# Substitutions at the interface of a nanobody and a Myroides DUF2185 protein

The target is a DUF2185 domain-containing protein from Myroides: MKIENEQENKAVITSRDIINGKSFISYVYYDEDGDWQFFDGETIKEQDAAVISIQQILTLDTSLRNLPEMEIDTCVTRNSVGDTWQIG

The starting binder is a 120-residue nanobody: DVQLVESGGGLVQAGGSLGLSCAASGTLSSLGIVGWYRQAPGKQREMVATSLSRRTQNYADSAKGRFTISRDNAKNTVYLQMNSLKPEDTAVYYCNYIRYGWGEDYDDYWGQGTQVTVSS

Co-folded model of the target and the binder:
Amino acid sequence: MKIENEQENKAVITSRDIINGKSFISYVYYDEDGDWQFFDGETIKEQDAAVISIQQILTLDTSLRNLPEMEIDTCVTRNSVGDTWQIG
Amino acid sequence: DVQLVESGGGLVQAGGSLGLSCAASGTLSSLGIVGWYRQAPGKQREMVATSLSRRTQNYADSAKGRFTISRDNAKNTVYLQMNSLKPEDTAVYYCNYIRYGWGEDYDDYWGQGTQVTVSS
């Protein structure tokens, strides 16, 4: 799945720190249920999680359009906003 | 609106194993976070393990390598496999489920707890 092919109003999960610009997306997981996760690492704090749309996360970080074709249960990471995504 | 019922607690000797289950009365959302927390006498409730998905999990340092959280969405059930149990693992264990709405909205559900007692 390319993220650009998702419905714009599809719900995804991320963190408040990412929404507020306090951290950047370094971990993307197209999980076993076909849901998208966008975090600043693999460890999450439950109280910091938030649900927004595909349209909203792409507006927050346009570099997500450079994500590879994602199969179910695939994750990718990067070290900085400008880096190439690494299959992990 | 979602009820959680824990089971599988009991008395076990140190070094033993115990599996906990948590049955939910409704659908567990794939965007929801499930978890196990515990509270020993005279202590605050602490996180043991949480899971959003197979790769997105968090464990307390005291649980890493010994405990495994899992979920079966088809059965609306959450599991905690506890191995190499120690007396300090003695506590009431609580199942938790967080269902997120849009933005900052969420609902937080807790079970009544199940007692785990580890004898030396």

Residues are numbered sequentially along each chain as shown, so the nanobody's numbers follow no antibody scheme. All structures and effects on binding described here are computed, and none has been measured.

The site is a set of strands with loops and helical residues around them. The strands present the target's nonpolar A11, I13, F39, A49 and V51, along with the polar Q37. The target also offers an acidic stretch at D31, E32, D33 and D35, further acids at E46 and D73, and a basic residue at R16.

In the starting model, the nanobody's CDR1 places S30 against target D33 and D35, and L31 against A11 and I13. CDR2, from L52 to T56, covers the target's Q37 and reaches E32 and D73. CDR3 lays Y100 and W102 around target V51, with which G103 makes a backbone hydrogen bond. Each trial is compared with the parent sequence, meaning the best design up to that point.

## 1. L31A

If L31A is made, predicted binding to the target is far poorer. In the parent sequence, this CDR1 leucine rests against the target's A11, I13 and D35. With alanine, the nanobody cannot be placed reliably on the target, so there are no new contacts to read. The likely explanation is that a methyl group leaves uncovered a nonpolar patch on which the complex depends.

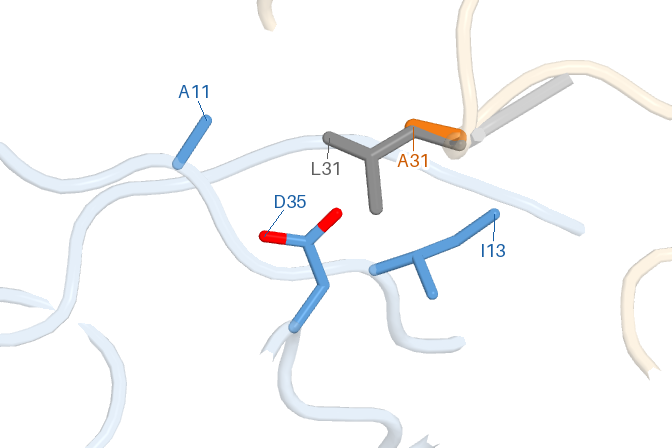
The L31A substitution beside target A11, I13 and D35, with the old side chain in gray, the new one in orange and the target's residues in blue. In every panel, a dashed line is a polar contact in that particular model; the text follows the consensus of the predictions, so the two can differ.

## 2. S30D

The S30D mutant looks like a step backward in the prediction. S30, in CDR1, touches target D33 and hydrogen-bonds to D35. Aspartate keeps the contact with D33 but loses the hydrogen bond and sets a negative charge close to both acids. That repulsion probably outweighs the hydrogen bonds that binder R55 and N58 gain to the target's backbone.

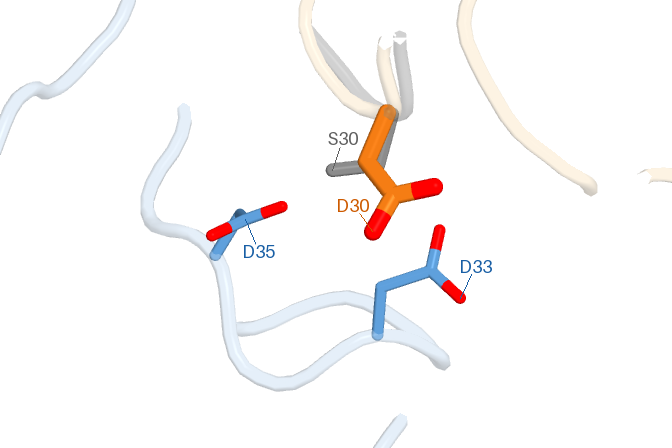
S30D is shown with target D33 and D35.

## 3. Y100D

The Y100D variant is predicted to underperform the parent sequence by a wide margin. The CDR3 tyrosine lies across the target's I13, A49 and V51 and hydrogen-bonds to the backbone of E46. Aspartate instead forms a salt bridge with target R16, touches A50 and bonds to the backbone of V51.

The whole nanobody shifts, and its S30 loses hold of target D33 and D35. The new polar contacts seem a poor exchange for a ring that covers nonpolar surface and may help set the binder's orientation.

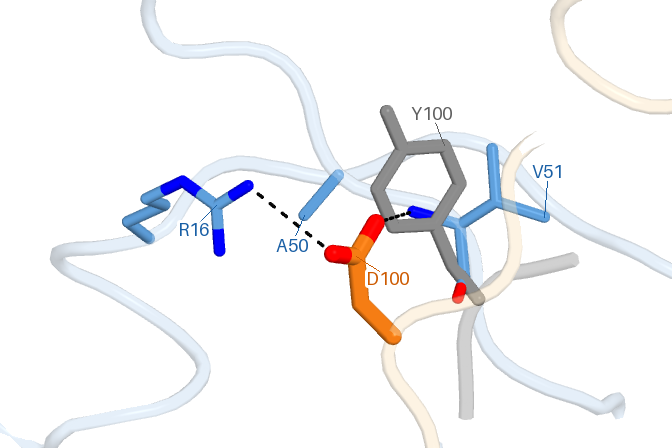
Y100D is shown with target R16, A50 and V51, with the old binder laid onto the new pose.

## 4. T56L

With T56L, modelled binding suffers. T56, in CDR2, hydrogen-bonds to target Q37 and leans on I44. Leucine gives up both and reaches the target's Y27 and F39. Binder I33 and L52 also lose contact with I44, and T50 loses its hydrogen bond to E46. Contact with two aromatic rings apparently does not repay the missing hydroxyl and the disturbance around it.

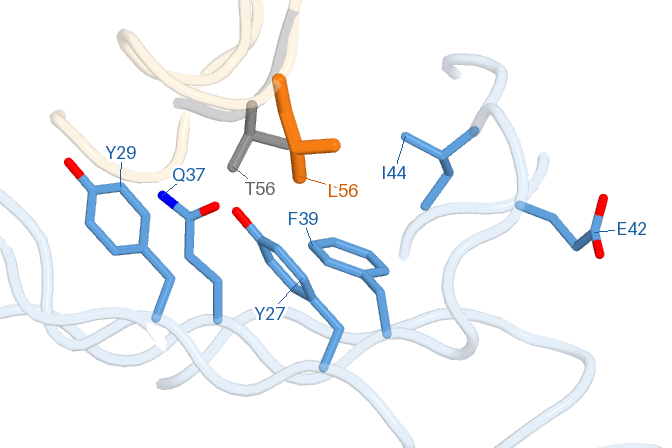
T56L is shown among target Y27, Y29, Q37, F39, E42 and I44.

## 5. T56I

If T56I is made, binding is expected to be poorer. Isoleucine is branched at the same carbon as threonine, and it keeps the contact with target I44 while adding Y27 and F39. It still cannot hydrogen-bond to Q37, and binder I33 and L52 again come away from I44. Taken together, the two substitutions suggest that this position is better served by a small hydrogen-bonding residue than by more hydrocarbon.

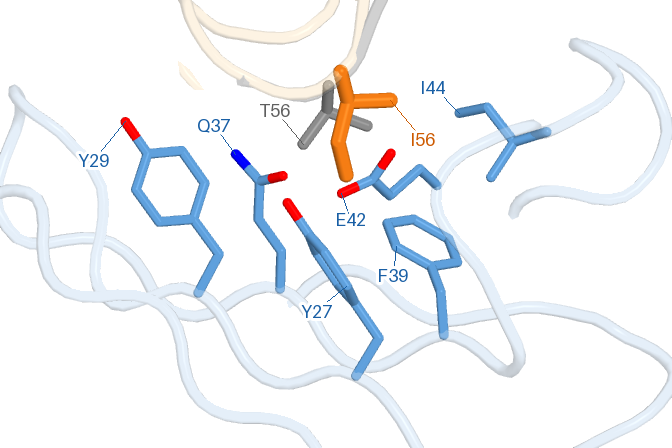
T56I is shown among target Y27, Y29, Q37, F39, E42 and I44.

## 6. L31Y

Honestly, the L31Y mutant looks like a large step backward in the model. Tyrosine retains the leucine's contacts with target A11, I13 and D35, adds V12, and hydrogen-bonds to D35 and the backbone of A11. Elsewhere, binder Y100 loses its contact with target V51.

These contacts do not account for so large a drop. The ring may simply be too bulky to fit without unsettling CDR3.

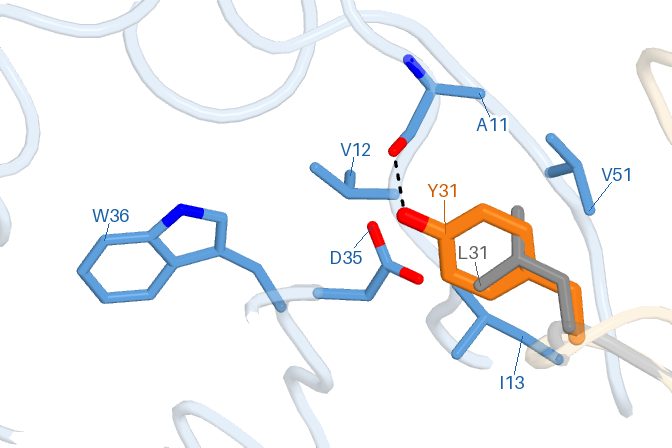
L31Y is shown with target A11, V12, I13, D35, W36 and V51.

## 7. L52W

The L52W variant's computed binding falls short of the parent sequence's. This CDR2 leucine sits among the target's I13, Q37, F39 and I44. Tryptophan keeps I13, F39 and I44 and reaches A49, but leaves Q37. Binder T50 also loses its hold on target E46, and I33 its contact with I44. Although R54 and R55 gain contacts with target D73, the indole appears to cost its neighbours more than it brings.

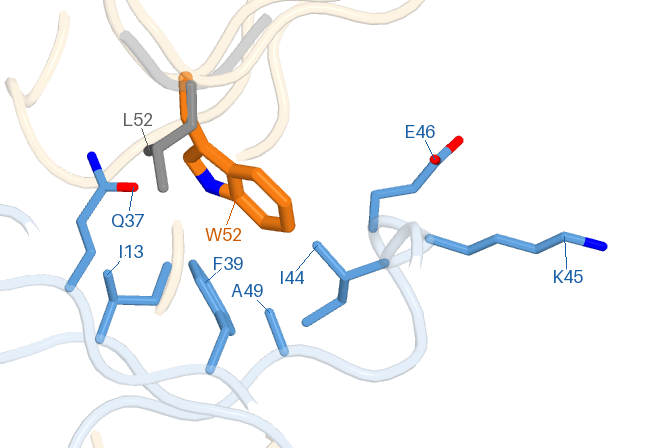
L52W is shown among target I13, Q37, F39, I44, K45, E46 and A49.

## 8. T50G

As for T50G, predicted binding is essentially unaffected. T50, at the start of CDR2, touches and hydrogen-bonds to target E46, which glycine hardly reaches. Binder L52 loses contact with I44, while Q57 and N58 gain hydrogen bonds to the backbone of target E42 and I44, respectively. Either the threonine contributes little or those new bonds make up for it. The parent sequence keeps T50.

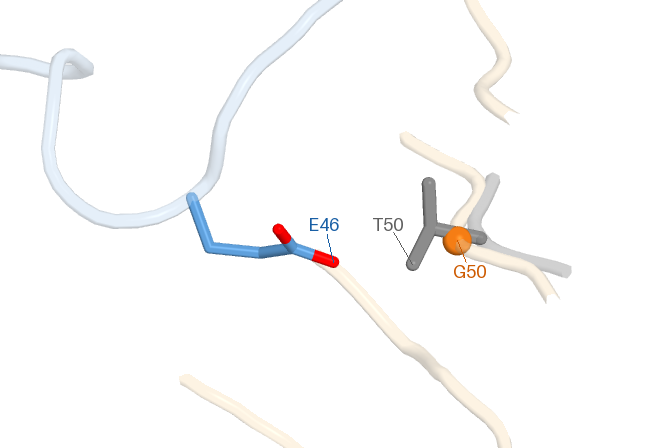
T50G is shown beside target E46.

## 9. L31N

If L31N is made, the model expects much poorer binding. Asparagine is close to leucine in size, yet it only grazes the target's A11, I13 and D35. Binder R54 also stops packing against E32, though N58 gains a hydrogen bond to the backbone of I44. With a small, a bulky and a polar replacement all faring badly, position 31 seems to need both the shape and the nonpolar character of leucine.

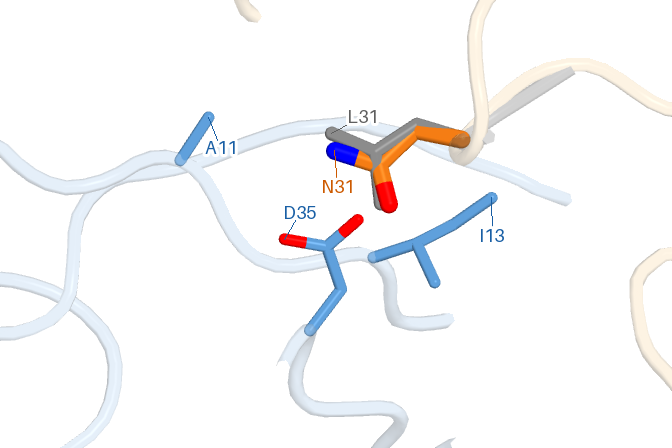
L31N is shown with target A11, I13 and D35.

## 10. G101H

The G101H mutant looks like a wash in the prediction. This CDR3 glycine makes only glancing contact with target V51, and histidine does no more. Binder R55 gains a hydrogen bond to the backbone of D73, with no evident benefit. Although it lies between two well-engaged aromatic residues, position 101 probably offers a side chain little to hold. The glycine stays.

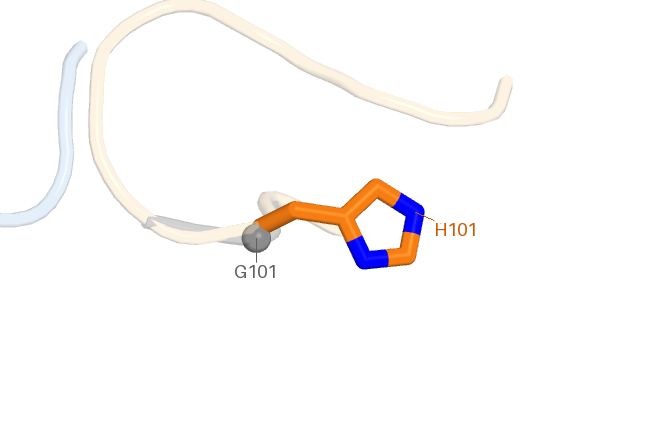
G101H is shown alone, as no target residue is close enough to be drawn.

## 11. R54H

The R54H variant is predicted to outperform the parent sequence. In CDR2, R54 forms a salt bridge with target D73, lies against E32 and makes a backbone hydrogen bond to it. Histidine keeps both interactions with E32 and replaces the salt bridge with packing against D73 and hydrogen bonds to D73 and Y29. Elsewhere, binder E104 gains a backbone hydrogen bond to target R16, while I33 loses I44 and R55 loses C75.

A compact polar ring may fit here at less cost than a long, flexible arginine, particularly with binder R55 next door to pair with the charge of D73. R54H is carried forward.

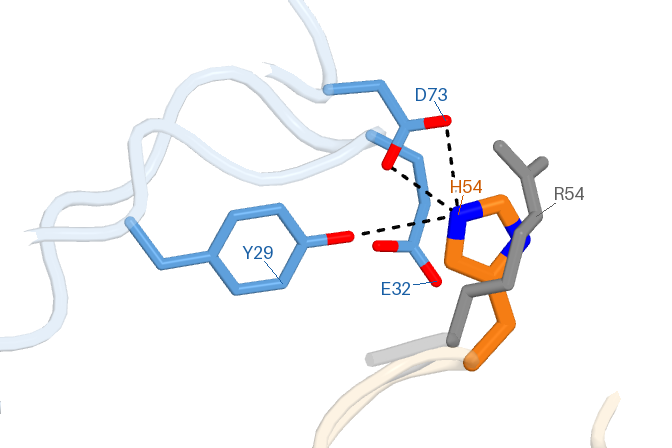
R54H is shown with target Y29, E32 and D73.

## 12. L52F

With L52F, computed binding suffers badly. In the parent sequence, which now carries H54, L52 contacts the target's I13, Q37 and F39. Phenylalanine keeps I13 and F39, adds I44 and A49, and loses Q37, while binder E104 loses its backbone bond to R16.

Both aromatic replacements leave Q37, which suggests that a flat ring cannot sit where the branched leucine does. The contacts do not explain why the penalty is so severe for phenylalanine.

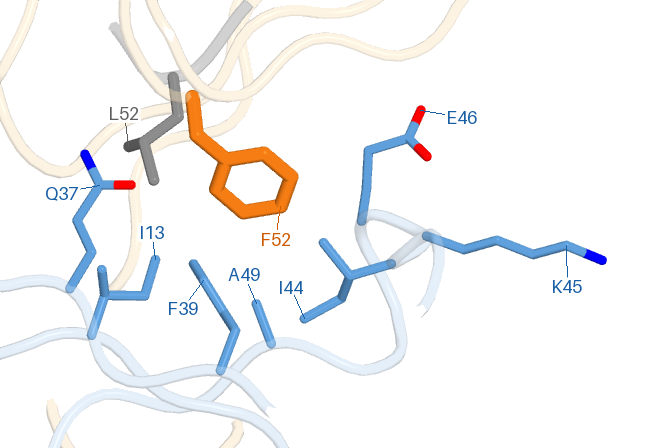
L52F is shown among target I13, Q37, F39, I44, K45, E46 and A49.

## 13. S53G

If S53G is made, predicted binding is poorer. S53, in CDR2, touches target D31 and hydrogen-bonds to Q37 in the parent sequence, whereas glycine scarcely meets Q37. Binder L52, T56 and N73 find new hydrogen bonds to target Q37, Y27 and D33, respectively, but H54 and E104 lose their backbone bonds to E32 and R16. Serine probably both engages Q37 and steadies the loop, which glycine would leave more flexible.

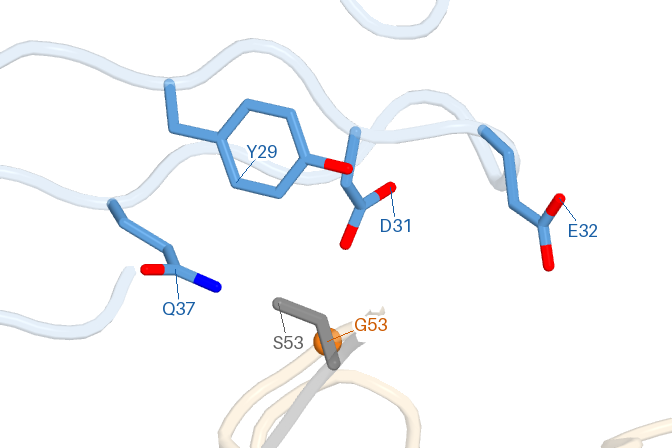
S53G is shown with target Y29, D31, E32 and Q37.

## 14. S30T

The S30T mutant looks like an improvement in the model. Threonine touches target D33 and hydrogen-bonds to D35 just as serine does, so the contacts alone do not explain the gain. Its extra methyl group may restrict the side chain and hold the hydroxyl in a useful orientation. Unlike aspartate, it remains a neutral donor beside two acids. S30T joins R54H in the parent sequence.

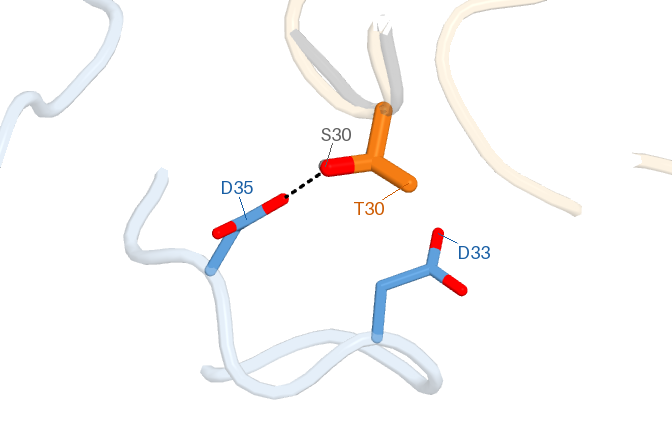
S30T is shown with target D33 and D35.

## 15. L52V

The L52V variant is predicted to fall far below the parent sequence. Where leucine contacts the target's I13, Q37 and F39, valine yields no dependable model of the complex. It is one carbon shorter and branches nearer the backbone, so it may fail to reach that surface. Since larger rings also do worse, hydrophobicity alone seems insufficient at position 52.

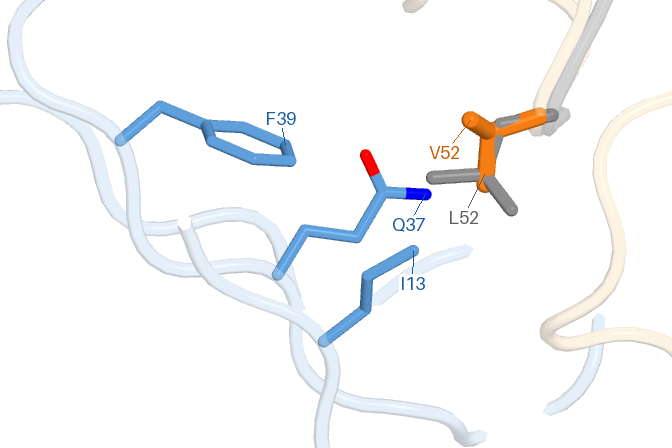
L52V is shown with target I13, Q37 and F39.

## 16. I33W

With I33W, modelled binding improves. In the parent sequence this CDR1 isoleucine touches only E46 of the target, while tryptophan spans I44, E46 and A49. Binder T50 gains contact with E46 and E104 a hydrogen bond to N20, although L52 loses F39 and N58 loses T43.

The indole probably fills space that isoleucine leaves open. Rings at position 52 also reach I44 and A49, but from position 33 that surface can be covered while L52 stays against I13 and Q37. I33W is carried forward with S30T and R54H.

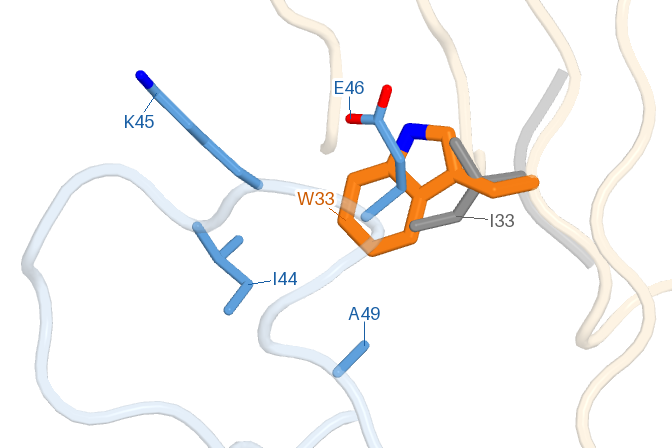
I33W is shown with target I44, K45, E46 and A49.

## 17. E104Y

If E104Y is made, binding is expected to be comparable. E104, in CDR3, lies against target R16, making a salt bridge and a backbone hydrogen bond with it, and also hydrogen-bonds to N20. Tyrosine keeps all of this except the salt bridge and adds contact with the target's I19 and A50. The extra packing seems roughly to balance the lost charge pair, and the parent sequence keeps E104.

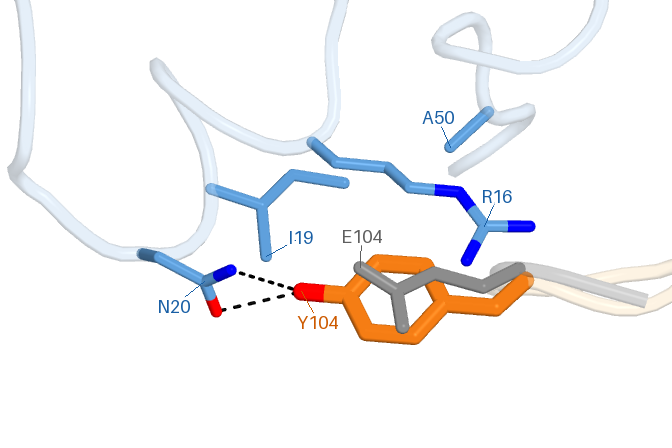
E104Y is shown with target R16, I19, N20 and A50.

## The final design and what the target wants

The best design is S30T/I33W/R54H: DVQLVESGGGLVQAGGSLGLSCAASGTLSTLGWVGWYRQAPGKQREMVATSLSHRTQNYADSAKGRFTISRDNAKNTVYLQMNSLKPEDTAVYYCNYIRYGWGEDYDDYWGQGTQVTVSS

It is predicted to bind far better than the starting nanobody, and its interface is modelled with confidence.

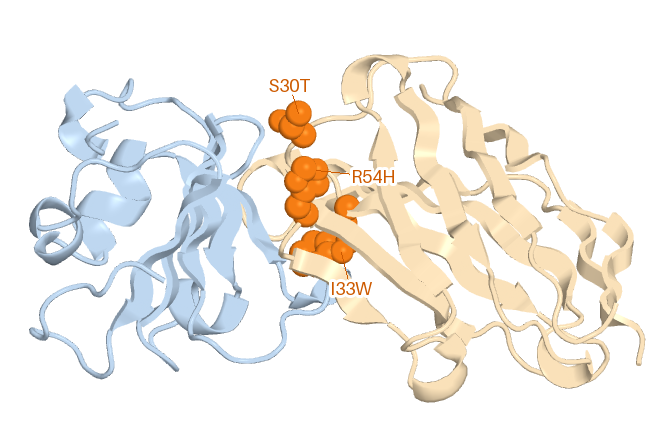
The whole final complex is shown with the target in pale blue, the binder in pale orange and the side chains changed by S30T/I33W/R54H as orange spheres.

The predictions favor a closely fitted nonpolar centre around the target's I13, supplied by binder L31, L52 and Y100. Leucine is preferred over every replacement tried at 31 and 52, smaller or larger, and tyrosine is strongly preferred over aspartate at 100. Binder W102 and G103 continue the interface along the strand bearing target V51, though neither is varied here. Added bulk pays at position 33, where tryptophan covers the target's I44, E46 and A49.

Around that centre, the predictions favor compact hydrogen-bonding side chains: threonine at 30 facing target D35, serine at 53 and threonine at 56 facing Q37, and histidine at 54 beside E32. The histidine's hydrogen bonds to Y29 and D73 are absent from the final model, so its advantage may not rest on them, and it is binder R55 that pairs with D73. Positions 50, 101 and 104 each tolerate the one substitution tried, without benefit.

The changes to avoid, on these predictions, are a negative charge beside the target's D33 and D35, loss of the hydroxyls that meet Q37, and replacement of the central leucines or tyrosine, even when the new side chain appears to make more contacts.